The target is Cmr5 from Cyanophyceae, a protein associated with the type III-B CRISPR module. The site is a mostly helical surface with adjoining loops, and the binder is an antibody Fv.

Target sequence: MTFDPRTIATPVYEALSGLRTQYNNQDARLKEQKSQAVELYTYLSTWGIMRLKAEETALSQDGKKDVVKKYFACLEQLSEIKNLANSDGLKTLKTLGTDEYLGLTGLGLTVAQEFSFWANAIYHDIKGE

Starting design: VH: QVQLQESGPGLVKPSETLSLTCTVSGFSISNDLLHWVRQAPGKGLEWLGVIIGGRRTWYNTPFTSRLTISVDTSKNQFSLKLSSVTAADTAVYYCARLHIDDSHHWGQGTLVTVSS VL: EIVLTQSPDFQSVTPKEKVTITCRASQSISKYLHWYQQKPDQSPKLLIKHASKLESGIPSRFSGSGSGTDFTLTINSLEAEDAATYYCQQHKIFTFTFGQGTKLEIK

Binder residues carry H: for the heavy chain or L: for the light, numbered sequentially along each; target residues have no prefix. All structures and outcomes here are computed predictions about the interface, not measurements. Each variant is compared with its parent, the best design so far.

## H:52 and L:94

What follows from I to V at position H:52 with F to L at position L:94? Predicted affinity rises, and both substitutions are kept. In CDR-H2, H:V52 still lies against F117 and W118; in CDR-L3, L:L94 still meets Y13 and W118. Smaller hydrophobic groups may fit this aromatic patch more comfortably, though neither earns separate credit.

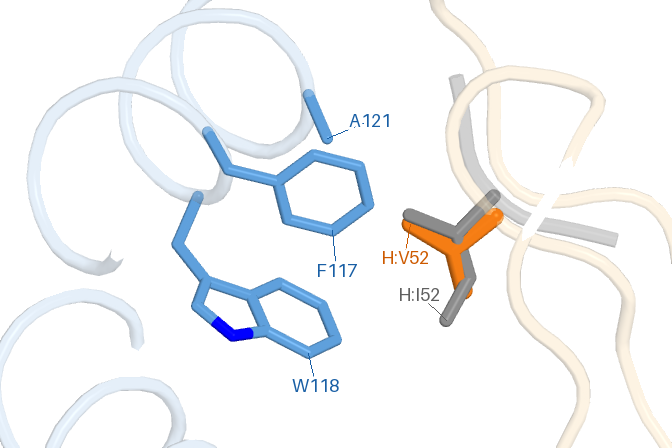
I to V at position H:52 near F117, W118 and A121, with the old side chain gray, the new orange and target residues blue. Only one of the repeated predictions is pictured each time, with dashes for its possible hydrogen bonds; some don't hold up in repeat predictions, and the text doesn't count them.

## H:31 and H:32

How does CDR-H1 take N to W at position H:31 with D to H at position H:32? The variant ranks far worse. Both original residues graze H124, and H:N31 also skims N120 and A121. The larger rings may crowd this edge, but no reliable pose emerges to check.

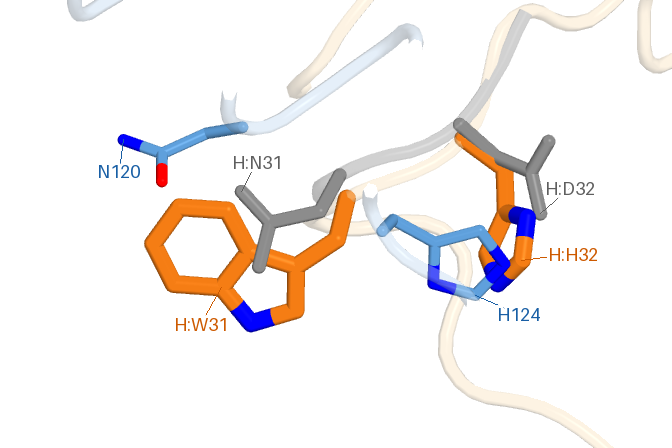
N to W at position H:31 and D to H at position H:32, overlaid on the parent's pose near N120 and H124.

## H:56 and H:100

What about R to A at position H:56 with I to P at position H:100? The predicted loss is large, and the binder's placement becomes uncertain. In the parent, H:R56 of CDR-H2 forms a salt bridge with E114 and leans on F117, while H:I100 of CDR-H3 touches Y13, S17 and I122. Losing the charge or constraining the loop with proline could each be responsible.

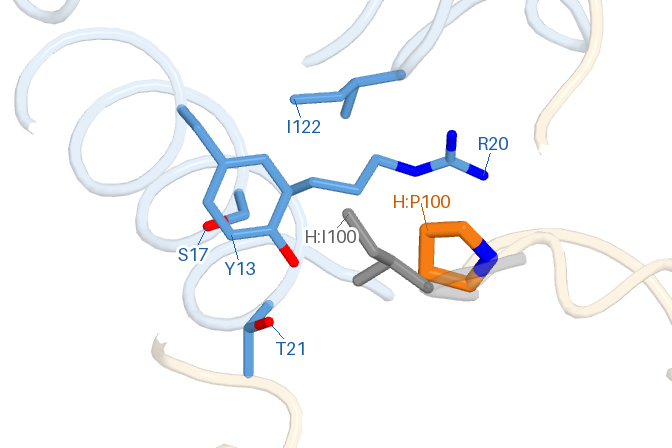
I to P at position H:100, overlaid on the parent's pose near Y13, S17 and I122.

## L:91

Does H to D at position L:91 change anything? The modelled interface deteriorates. This CDR-L3 residue keeps its backbone hydrogen bond to Y13 but leaves T21, and H:I100 loses Y13 and I122. A new salt bridge from L:K92 to E14 apparently cannot repay the lost packing.

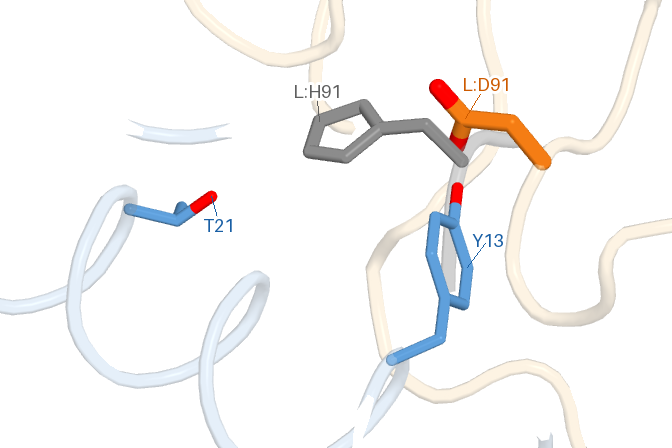
H to D at position L:91, beside Y13 and T21.

## H:55 and H:56

Where do R to G at position H:55 and R to A at position H:56 lead? Predicted affinity falls sharply, with no dependable pose. Both arginines rest on F117 in the parent, so shortening them probably uncovers that ring, besides removing the charge that pairs with E114.

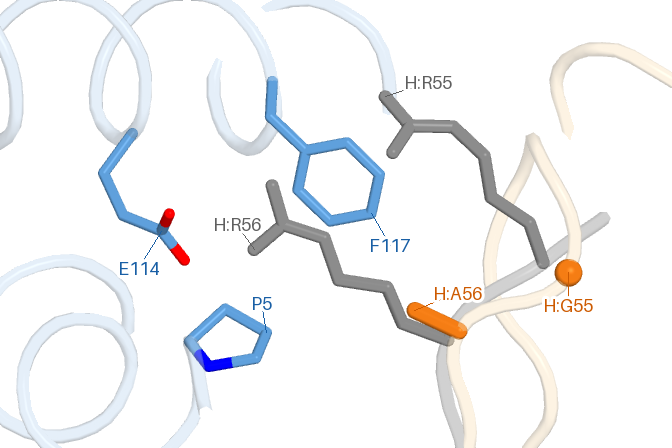
R to G at position H:55 and R to A at position H:56, overlaid on the parent's pose near P5, E114 and F117.

## L:32

What does Y to F at position L:32 do? The ranking holds about level, and the parent stays. Either CDR-L1 ring covers G18 and T21, suggesting that the hydroxyl contributes little.

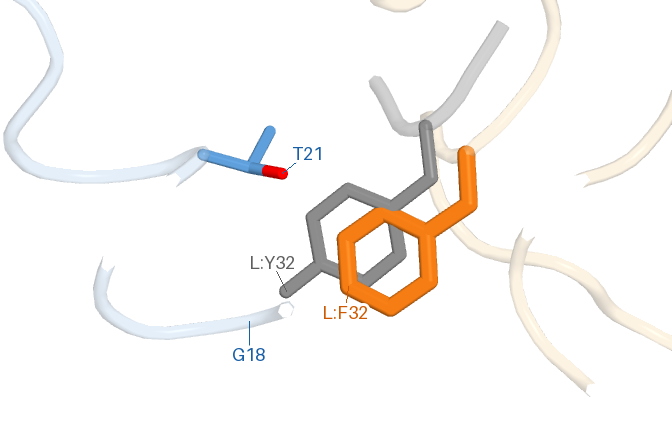
Y to F at position L:32, beside G18 and T21.

## L:94

And L to G at position L:94? This ranks far worse. Leucine sits against Y13 and W118, whereas glycine only brushes Y13. With no side chain, it probably leaves a hollow that leucine or phenylalanine can fill.

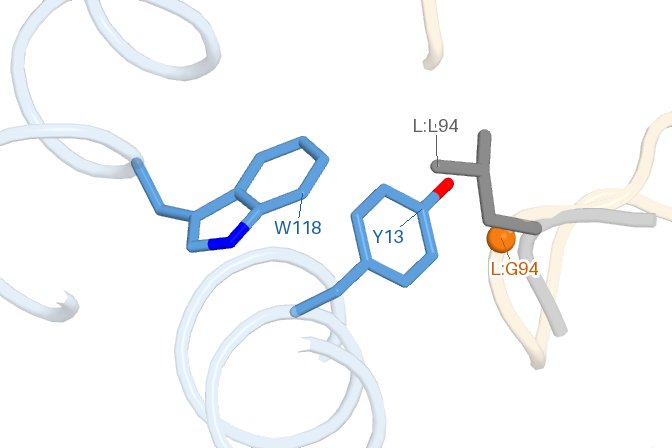
L to G at position L:94, beside Y13 and W118.

## H:52 and L:91

How does V to L at position H:52 fare with H to S at position L:91? A large predicted loss follows, without a trustworthy pose. Leucine branches farther from the backbone than valine or isoleucine and may fit poorly against F117 and W118. Serine may instead forfeit histidine's contact with T21; the effects cannot be separated.

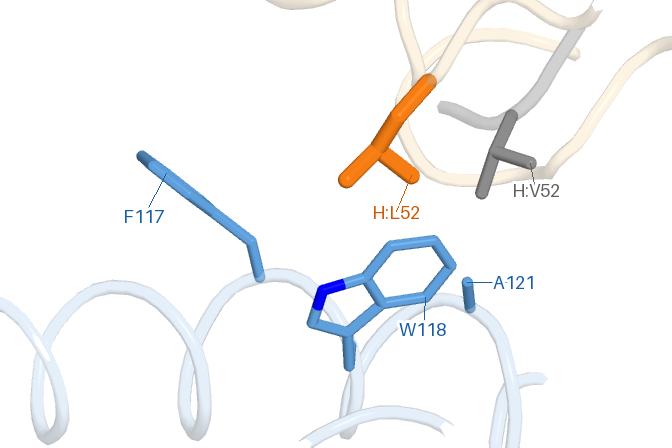
V to L at position H:52, near F117, W118 and A121.

## H:53 and L:32

What if G to N at position H:53 accompanies Y to F at position L:32? The modelled interface improves, and this becomes the parent. Glycine hardly reaches F117 from CDR-H2, but asparagine hydrogen-bonds to its backbone and nestles against F117 and A121. Elsewhere, L:K53 gains a bond to the T21 backbone, while H:D101 loses its salt bridge with R20. L:F32 keeps G18 and makes little difference alone, so asparagine probably drives the gain.

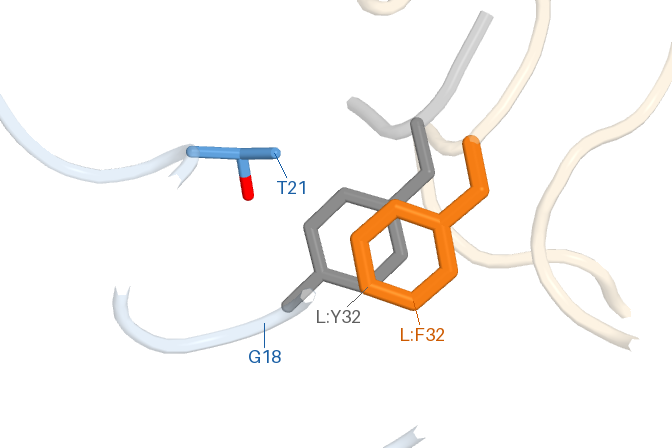
Y to F at position L:32, with G18 and T21.

## H:56

What comes of R to Y at position H:56? Predicted affinity falls steeply. Tyrosine retains F117 and reaches P5, but the salt bridge to E114 disappears. Added packing seems a poor exchange for complementary charge.

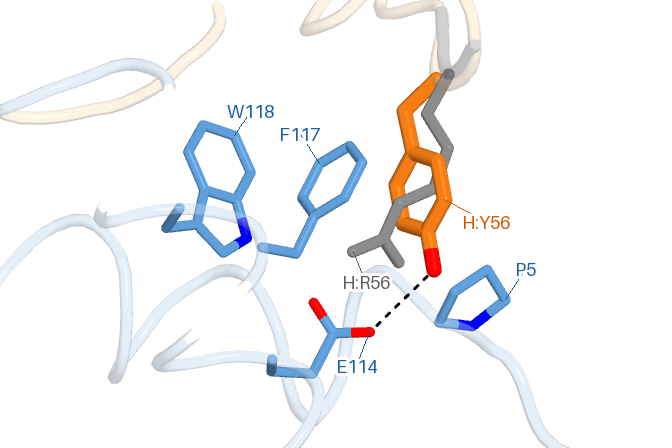
R to Y at position H:56, near P5, E114 and F117.

## L:96

How does F to R at position L:96 compare? It ranks about the same and is not kept. In CDR-L3, ring packing against Y13 gives way to a hydrogen bond with it. Tyrosine accepts both kinds of partner, so the trade may be even.

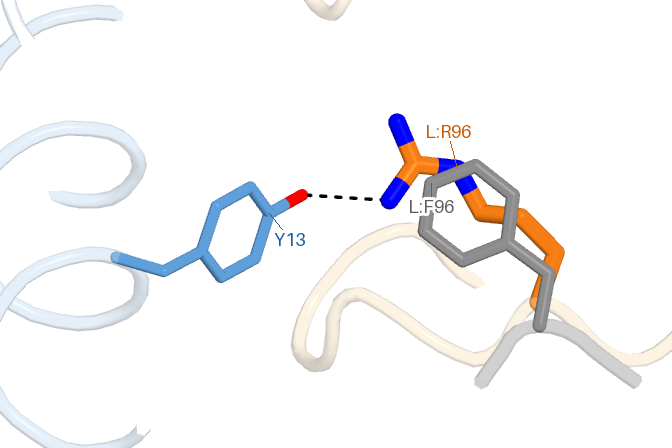
F to R at position L:96, beside Y13.

## H:56 and H:101

What happens when R to Y at position H:56 joins D to F at position H:101? The variant ranks far worse, and its pose is unresolved. H:D101 only skirts R20, T21, Y23 and N25 in this parent. Removing the partner of E114 could suffice to explain the loss, leaving phenylalanine's effect unknown.

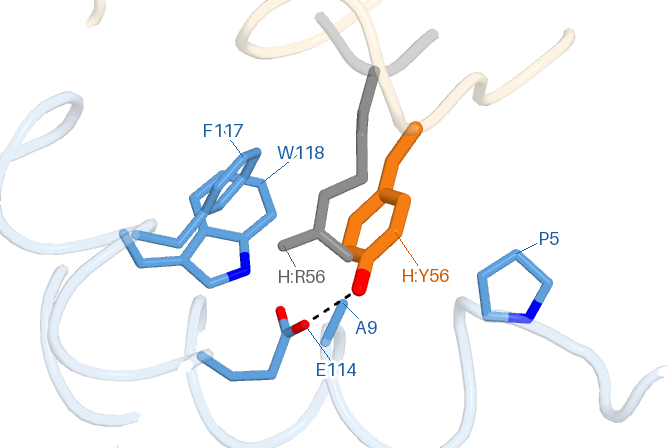
R to Y at position H:56, with E114, F117 and W118.

## H:56 and H:99

What of R to N at position H:56 with H to N at position H:99? The modelled interface deteriorates greatly. H:N56 touches F117 but cannot form the E114 salt bridge. In CDR-H3, H:N99 trades packing against I122 and H124, and a bond to the I122 backbone, for a hydrogen bond to H124. Both substitutions may contribute.

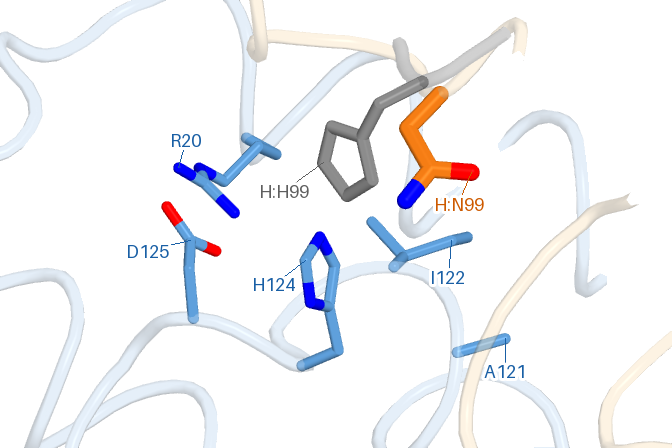
H to N at position H:99, near A121, I122 and H124.

## H:102 and L:92

Do D to N at position H:102 and K to Y at position L:92 shift the ranking? Hardly, so the parent remains. H:N102 removes a negative charge near D125 and hydrogen-bonds to H124 and D125. L:Y92 replaces a salt bridge to E14 with a hydrogen bond and packing. Relief in CDR-H3 may offset a cost in CDR-L3.

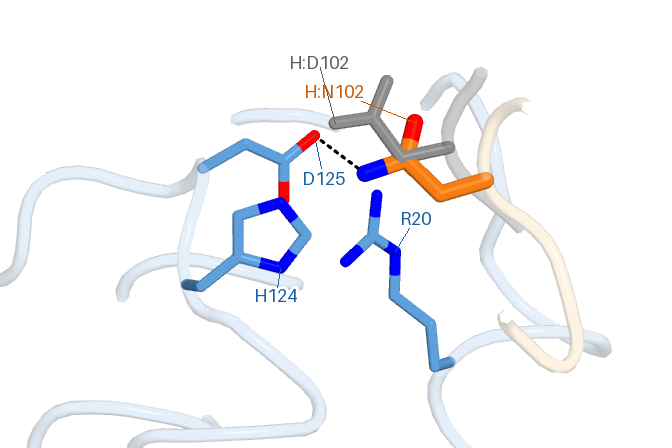
D to N at position H:102, near R20, H124 and D125.

## H:58 and H:102

What results from W to F at position H:58 with D to L at position H:102? Predicted affinity is essentially unchanged, and neither is kept. The smaller CDR-H2 ring retains R6 and W118 and adds A9, while leucine meets D125 without repulsion. Losses elsewhere, including H:H99 against H124, may cancel any benefit.

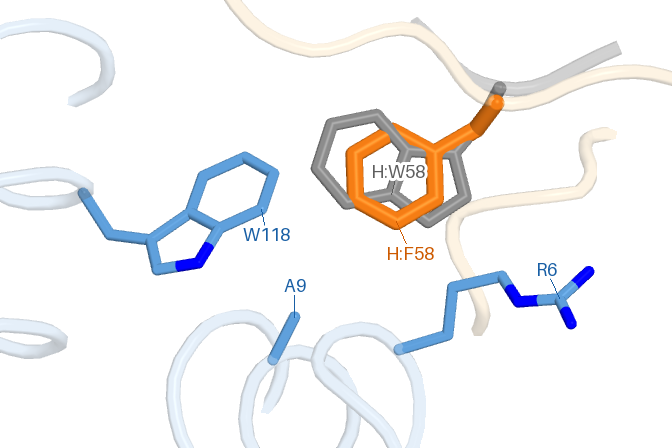
W to F at position H:58, near R6, A9 and W118.

## H:33

How does L to F at position H:33 turn out? It brings a predicted gain and is kept. From CDR-H1, leucine reaches only A121; phenylalanine also meets Y13, W118 and I122, plausibly filling a hydrophobic recess between helices. H:I100 now touches R20, and H:D101 regains its salt bridge there.

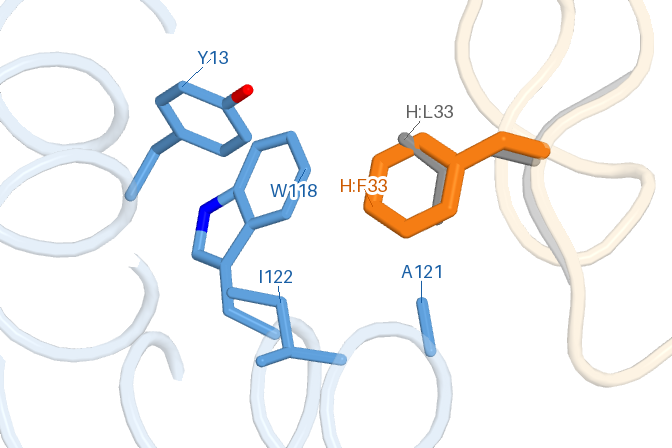
L to F at position H:33, among Y13, W118, A121 and I122.

## What the predictions favor

The best design ranks far better than the start and has a confidently predicted interface. It carries H:F33, H:V52, H:N53, L:F32 and L:L94.

Final design: VH: QVQLQESGPGLVKPSETLSLTCTVSGFSISNDFLHWVRQAPGKGLEWLGVIVNGRRTWYNTPFTSRLTISVDTSKNQFSLKLSSVTAADTAVYYCARLHIDDSHHWGQGTLVTVSS VL: EIVLTQSPDFQSVTPKEKVTITCRASQSISKFLHWYQQKPDQSPKLLIKHASKLESGIPSRFSGSGSGTDFTLTINSLEAEDAATYYCQQHKILTFTFGQGTKLEIK

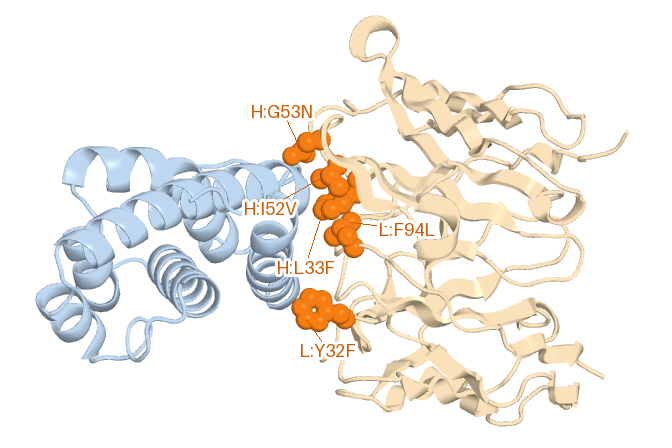
The final complex, with the target pale blue, the binder pale orange and side chains changed from the start as orange spheres.

The predictions favor fitted hydrophobic cover over Y13, F117, W118, A121 and I122: an aromatic ring at H:33, with compact aliphatic side chains at H:52 and L:94. Around it, they favor asparagine at H:53 for the F117 backbone, arginine at H:56 opposite E114, and histidine at L:91. H:H99 and H:I100 seem worth retaining, though neither is changed alone. L:32 and L:96 tolerate alternatives, as do H:58, H:102 and L:92 in the pairs tried.

They disfavor stripping the side chain from L:94, enlarging H:31 and H:32 together and, most consistently, removing the positive charge at H:56.